# Nanobody mutations against a Bacillus YolD-like protein

The target is a YolD-like family protein from Bacillus.

Target sequence: MLPEHVARLNPIIDEQQAEEFEAAIAYAMSVNKPLIFSIYESGVVNQLKGFTQYINYEKKMLHIKELSDDIHFVLLDDIVGVSYD

Starting nanobody (VHH), numbered sequentially along the chain: QVQLVESGGGLVQAGGSLRLSCGASGTIIRDNLMGWYRQASGKQRELVASIAFLGGKVYADSVKGRFTISRDNAKNTVYLQMNSLKPEDTAVYYCKAKVYEGGDTVDYWGQGTQVTVSS

All structures and binding outcomes here are computed predictions, and none comes from an experiment.

## F53G

The first mutant removes the ring of the binder's F53, a CDR2 residue that only grazes target Y57. It ranks higher than the starting design and becomes the baseline. G53 hardly reaches Y57 either, but binder R30, L33 and L54 gain contacts with target Y57, A26 and I55, respectively. Binder L47 loses target V31, and binder D107 loses its hydrogen bond to target N32. Removing the ring may let the neighboring loops settle closer.

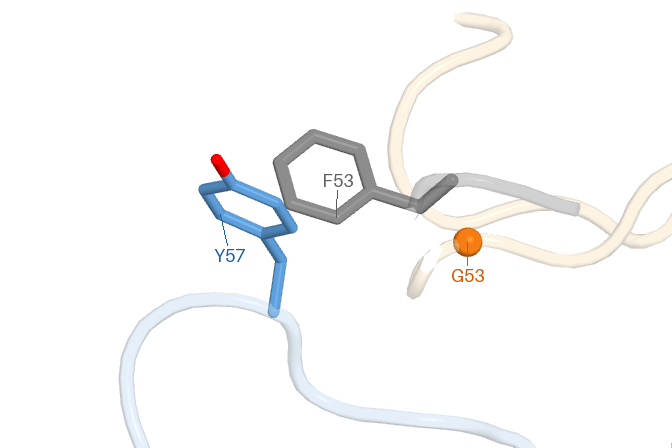
F53G beside target Y57, with the old side chain in gray, the new residue in orange and the target in blue. These views use one predicted model apiece and draw its polar contacts as dashes; a bond that most other predictions lack is treated as absent in the text.

## L54A

Binder L54, in CDR2, lies against target I55, Y57 and K60. Trimming it to alanine leaves the ranking about level, so the baseline stays. A54 keeps only Y57, and the contacts of binder R30, L33, L47 and D107 that shifted with F53G shift back. These gains and losses may roughly cancel.

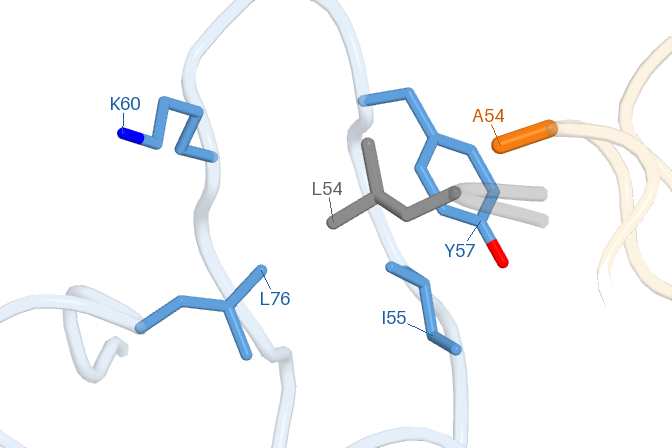
L54A with target I55, Y57, K60 and L76.

## V58I

This mutation adds one carbon to binder V58, which rests on A23, A26 and Y27 of a target helix. The mutant ranks lower and is dropped. It cannot be placed reliably on the target, so there are no contacts to explain the result.

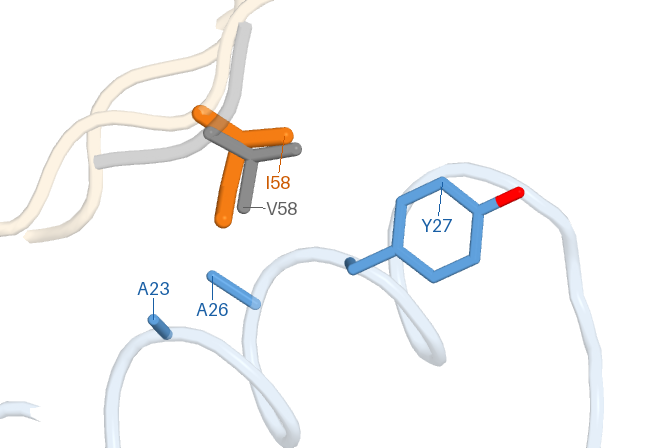
V58I with target A23, A26 and Y27.

## L54R

Arginine replaces binder L54, which still contacts target I55, Y57 and K60. The mutation is predicted to strengthen binding and joins the baseline. R54 touches only Y57, which binder R30 now leaves. Binder G53 gains a backbone hydrogen bond to Y57, binder K98 bonds to the backbone of target M29, and binder L47 regains target V31. R54 forms no salt bridge, so the benefit may come from how the binder is seated.

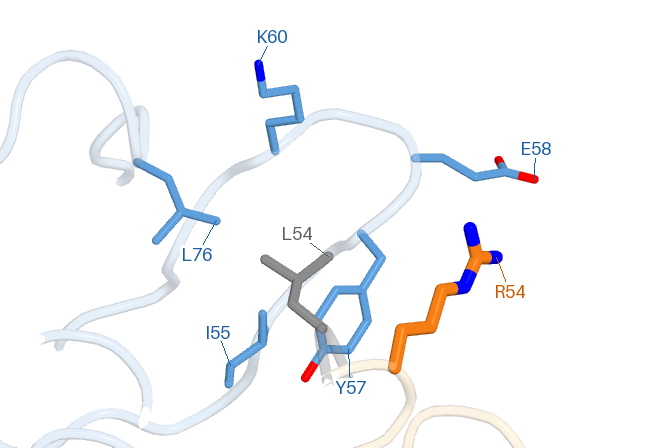
L54R with target I55, Y57, E58, K60 and L76.

## D107S

In CDR3, binder D107 hydrogen-bonds to target N32 in the current baseline. With serine there, the design ranks far lower, and aspartate stays. No dependable binding mode emerges. A shorter, neutral side chain might fail to reach N32 or to support the loop, but both explanations are conjecture.

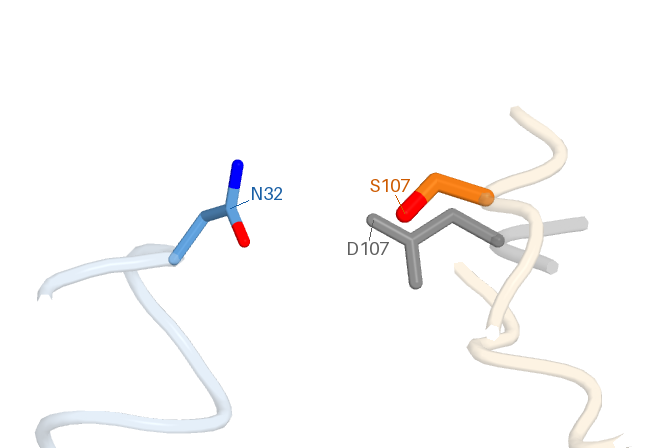
D107S near target N32.

## D31Q, L33F and G103T

In the binder's CDR1, D31 contacts target Y57, and L33 lies on target A26, M29 and S30. G103, in CDR3, skims target Q53 and I71. The triple mutant ranks lower and is set aside.

Q31 only brushes target Y54, F33 loses A26, and T103 makes a backbone hydrogen bond to target K65. Binder R30 and N32 pick up target Y54, while the bond from binder G53 to target Y57 disappears. The loops appear to sit differently, though no single mutation can be blamed.

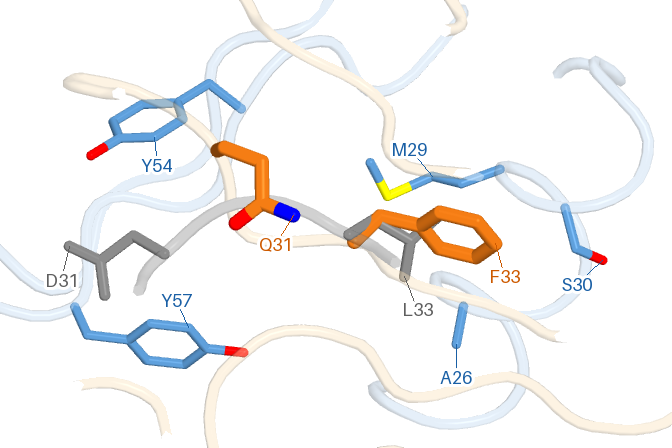
L33F and D31Q with target A26, M29, S30, Y54 and Y57.

## V58L

Leucine takes the place of binder V58, which now touches target A26 and Y27. This is predicted to weaken binding, so valine remains. L58 also reaches target A23, and binder T105 gains a backbone hydrogen bond to target Q53, but binder L47 loses target V31. The longer side chain may nudge the framework away from the helix.

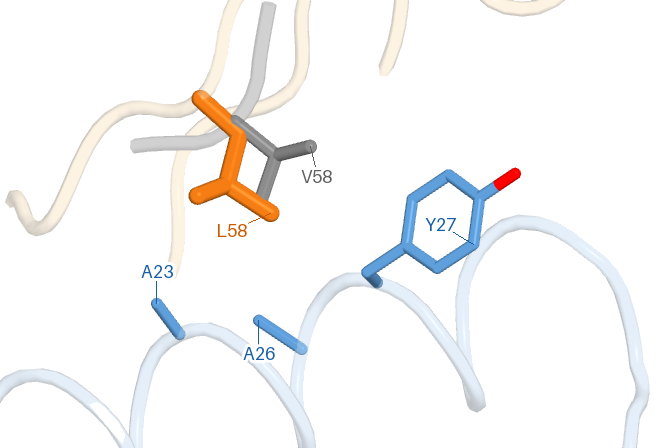
V58L with target A23, A26 and Y27.

## S50R, G53E and D104N

All three binder positions make polar contacts: S50 hydrogen-bonds to target S30, the G53 backbone bonds to target Y57, and D104 forms a salt bridge with target K65. Together the mutations rank far lower, and none is kept. The modelled complex is too uncertain to interpret. Arginine could crowd the helix and asparagine gives up the charge that pairs with K65, but the effects cannot be separated.

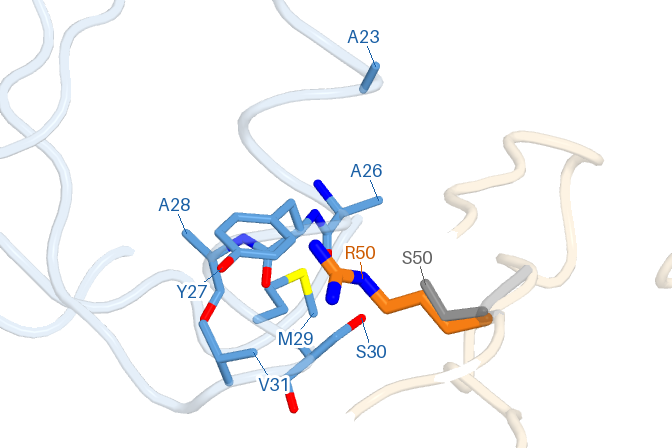
S50R, overlaid on the earlier design's pose, with target A23 and A26 through V31.

## G53R

Binder G53, whose backbone bonds to target Y57, becomes arginine. Predicted binding weakens sharply, and the baseline keeps glycine. R53 lies against Y57 and forms a salt bridge with target E58, but the backbone bond is gone and binder L33 loses target A26. The new charge pair apparently cannot make up for the bulk added here.

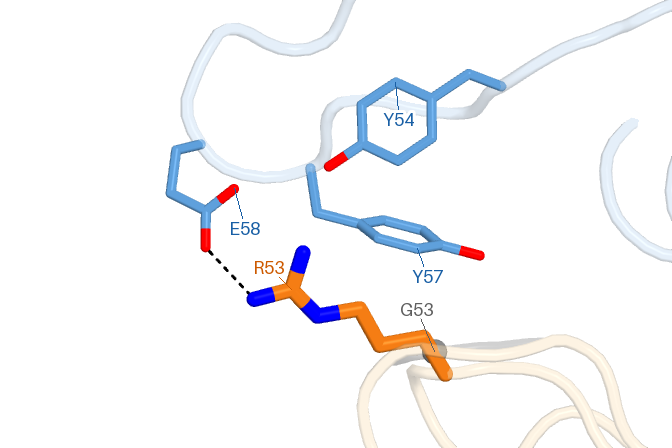
G53R with target Y54, Y57 and E58.

## K98F

In CDR3, binder K98 rests on target M29 and hydrogen-bonds to both its backbone and target N32. The phenylalanine mutant ranks about the same and is not adopted. F98 covers target M29 and S30 without those bonds. Binder L33 and K96 lose their contacts with S30, and binder D107 loses its bond to target N32. Nonpolar packing seems to compensate for the lost polar network.

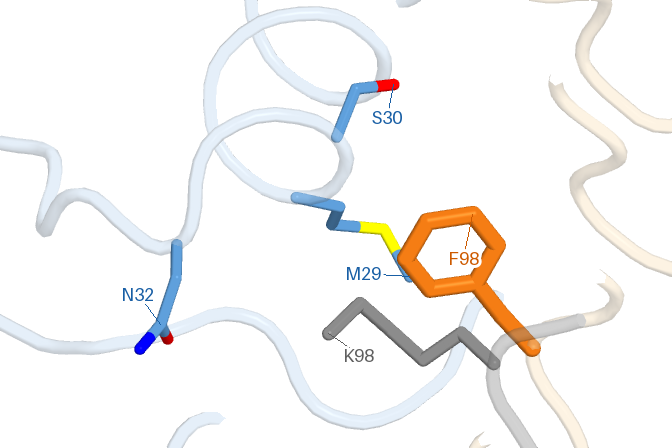
K98F with target M29, S30 and N32.

## V58I with R54 present

Isoleucine again replaces binder V58, which contacts target A26 and Y27 in this baseline. Predicted binding is essentially unchanged, and valine is retained. I58 touches the same residues, binder T105 gains a hydrogen bond to target Q53, and binder L33 loses target A26. The cost of extra bulk here seems to depend on context.

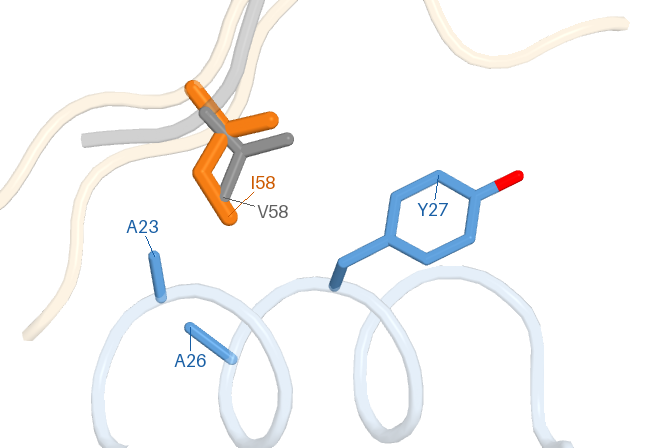
V58I beside target A23, A26 and Y27.

## G53I

This mutant puts a branched, nonpolar side chain on binder G53, the backbone partner of target Y57. It ranks lower and is discarded. I53 touches Y57 without the hydrogen bond, and binder L33 and V58 both lose target A26. As with arginine, the side chain probably prevents a close fit.

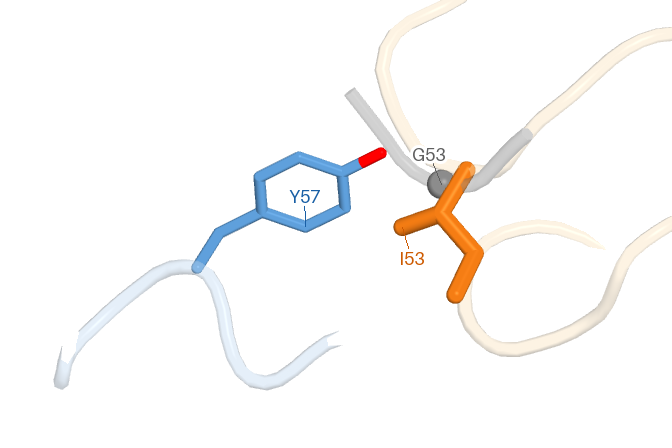
G53I next to target Y57.

## G53A, G103R and T105V

Binder G53 bonds to target Y57, binder G103 grazes target Q53 and I71, and binder T105 leans on Q53. Changing all three is predicted to weaken binding, so the baseline stands.

A53 trades the hydrogen bond for packing, while V105 adds a backbone bond to Q53. R103 forms a salt bridge with target D69 but approaches the positive target K65, and binder D104 ends up near the negative D69. Repulsion or the lost bond could each contribute.

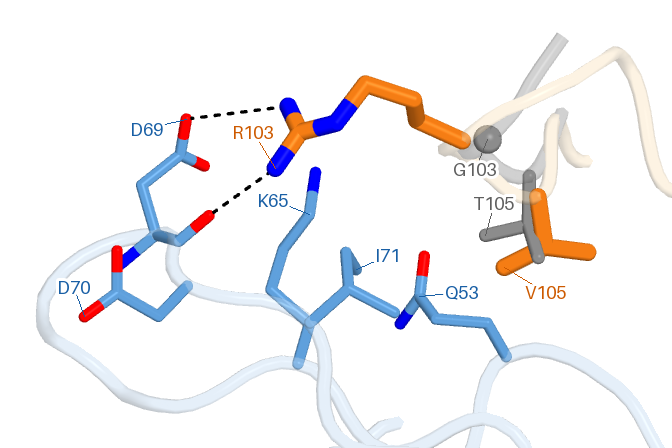
G103R and T105V with target Q53, K65, D69, D70 and I71.

## T105S

Serine removes a methyl group from binder T105, which sits against Q53 on a target strand. The mutant ranks higher and becomes the baseline. S105 keeps that contact and hydrogen-bonds to Q53 through both backbone and side chain. The unbranched residue likely has more freedom to orient its hydroxyl.

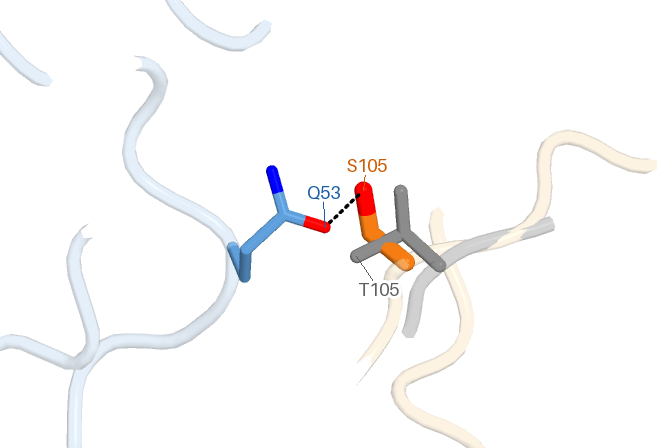
T105S beside target Q53.

## K57A, K98F and Y100W

Binder K57 has no lasting contact with the target, and binder K98 engages target M29 and N32. Binder Y100 lies across target Q53, Y54 and H63, with a hydrogen bond to H63. The combination is predicted to strengthen binding, and all three mutations are carried forward.

W100 gives up that bond but extends to target I71, while F98 covers target M29 and S30. Binder L33 and K96 lose S30, and binder S105 loses its backbone bond to Q53. Since K98F alone makes little difference on the earlier baseline, the broader tryptophan ring is a plausible contributor, but K57A or a joint effect could also account for the gain.

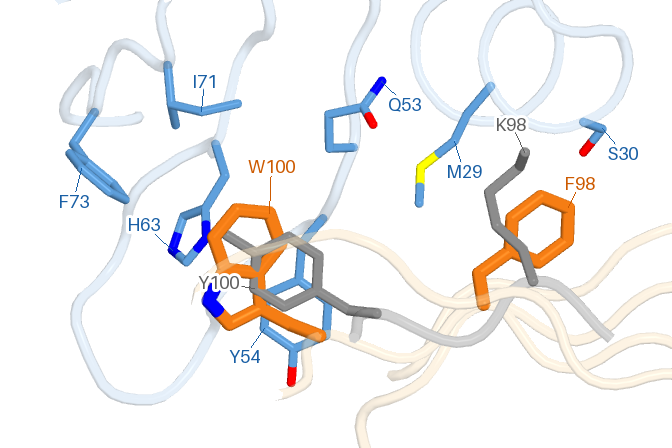
Y100W and K98F with target M29, S30, Q53, Y54, H63, I71 and F73.

## G53A, W100Y and S105R

Binder G53 now only brushes target Y57. Binder W100 spans target Q53, Y54, H63 and I71, and binder S105 hydrogen-bonds to Q53. This mutant ranks far lower, leaving the baseline in place.

A53 presses against Y57, and Y100 regains the H63 bond but loses I71. R105 still touches Q53 but bonds instead to target N32 and the backbone of target T52. Each mutation alters a position from an earlier gain, and their shares of the loss are unknown.

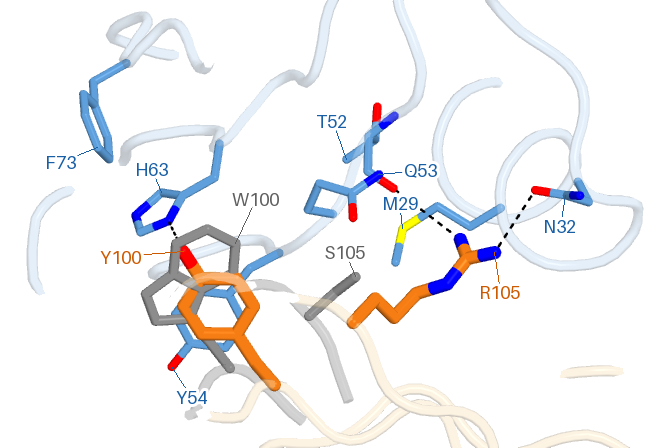
W100Y and S105R with target M29, N32, T52, Q53, Y54, H63 and F73.

## A52E

Glutamate replaces binder A52, a CDR2 residue in marginal contact with target Y57. The mutation is predicted to weaken binding greatly and is not kept. E52 lies against Y57 and hydrogen-bonds to it, but also comes close to target E22. Repulsion between the two acids likely outweighs the new contacts.

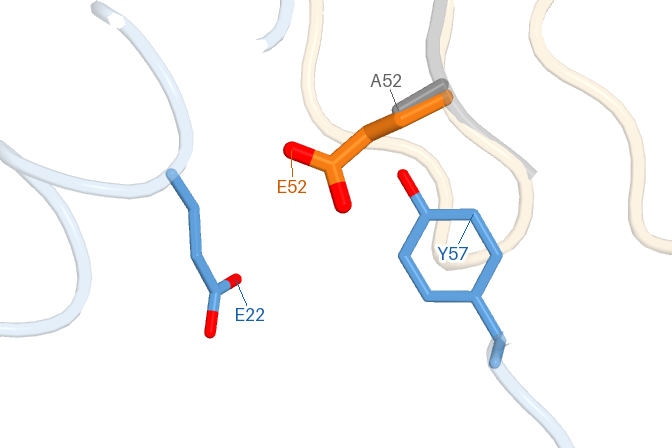
A52E with target E22 and Y57.

## Final design

The best design carries F53G, L54R, K57A, K98F, Y100W and T105S. It ranks far higher than the start, and its interface is predicted with confidence.

Final sequence: QVQLVESGGGLVQAGGSLRLSCGASGTIIRDNLMGWYRQASGKQRELVASIAGRGGAVYADSVKGRFTISRDNAKNTVYLQMNSLKPEDTAVYYCKAFVWEGGDSVDYWGQGTQVTVSS

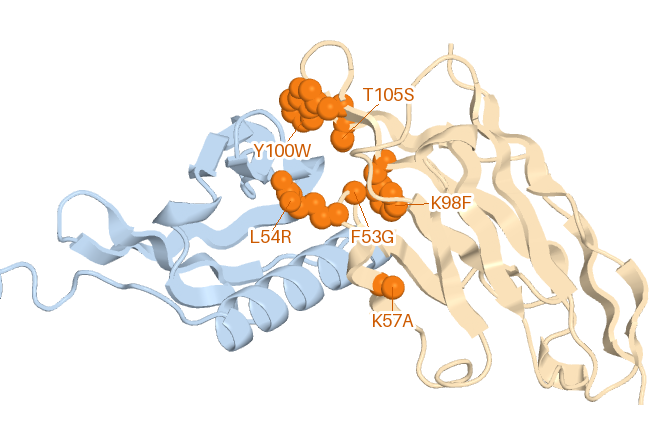
The final complex, with the target in pale blue, the binder in pale orange and the side chains that differ from the start as orange spheres.

## What this target wants from a binder

Along the target helix from A23 to V31, the predictions favor nonpolar packing from binder L33, L47 and V58, with hydrogen bonds from binder Y37 and S50 to target S30. Valine is large enough at binder position 58, and position 98 accepts lysine or phenylalanine.

Around target Y57, they favor glycine at binder position 53 and arginine at 54, with binder D31 also in contact. On the target strands, the best-ranked arrangement has a broad aromatic at binder position 100, serine at 105 bonding to target Q53, and aspartate at 104 paired with target K65.

The predictions argue against bulky side chains at binder position 53, an acid at 52 near target E22, and serine in place of binder D107. An added salt bridge or hydrogen bond is no assurance of better predicted binding when it disturbs the surrounding fit or brings like charges together.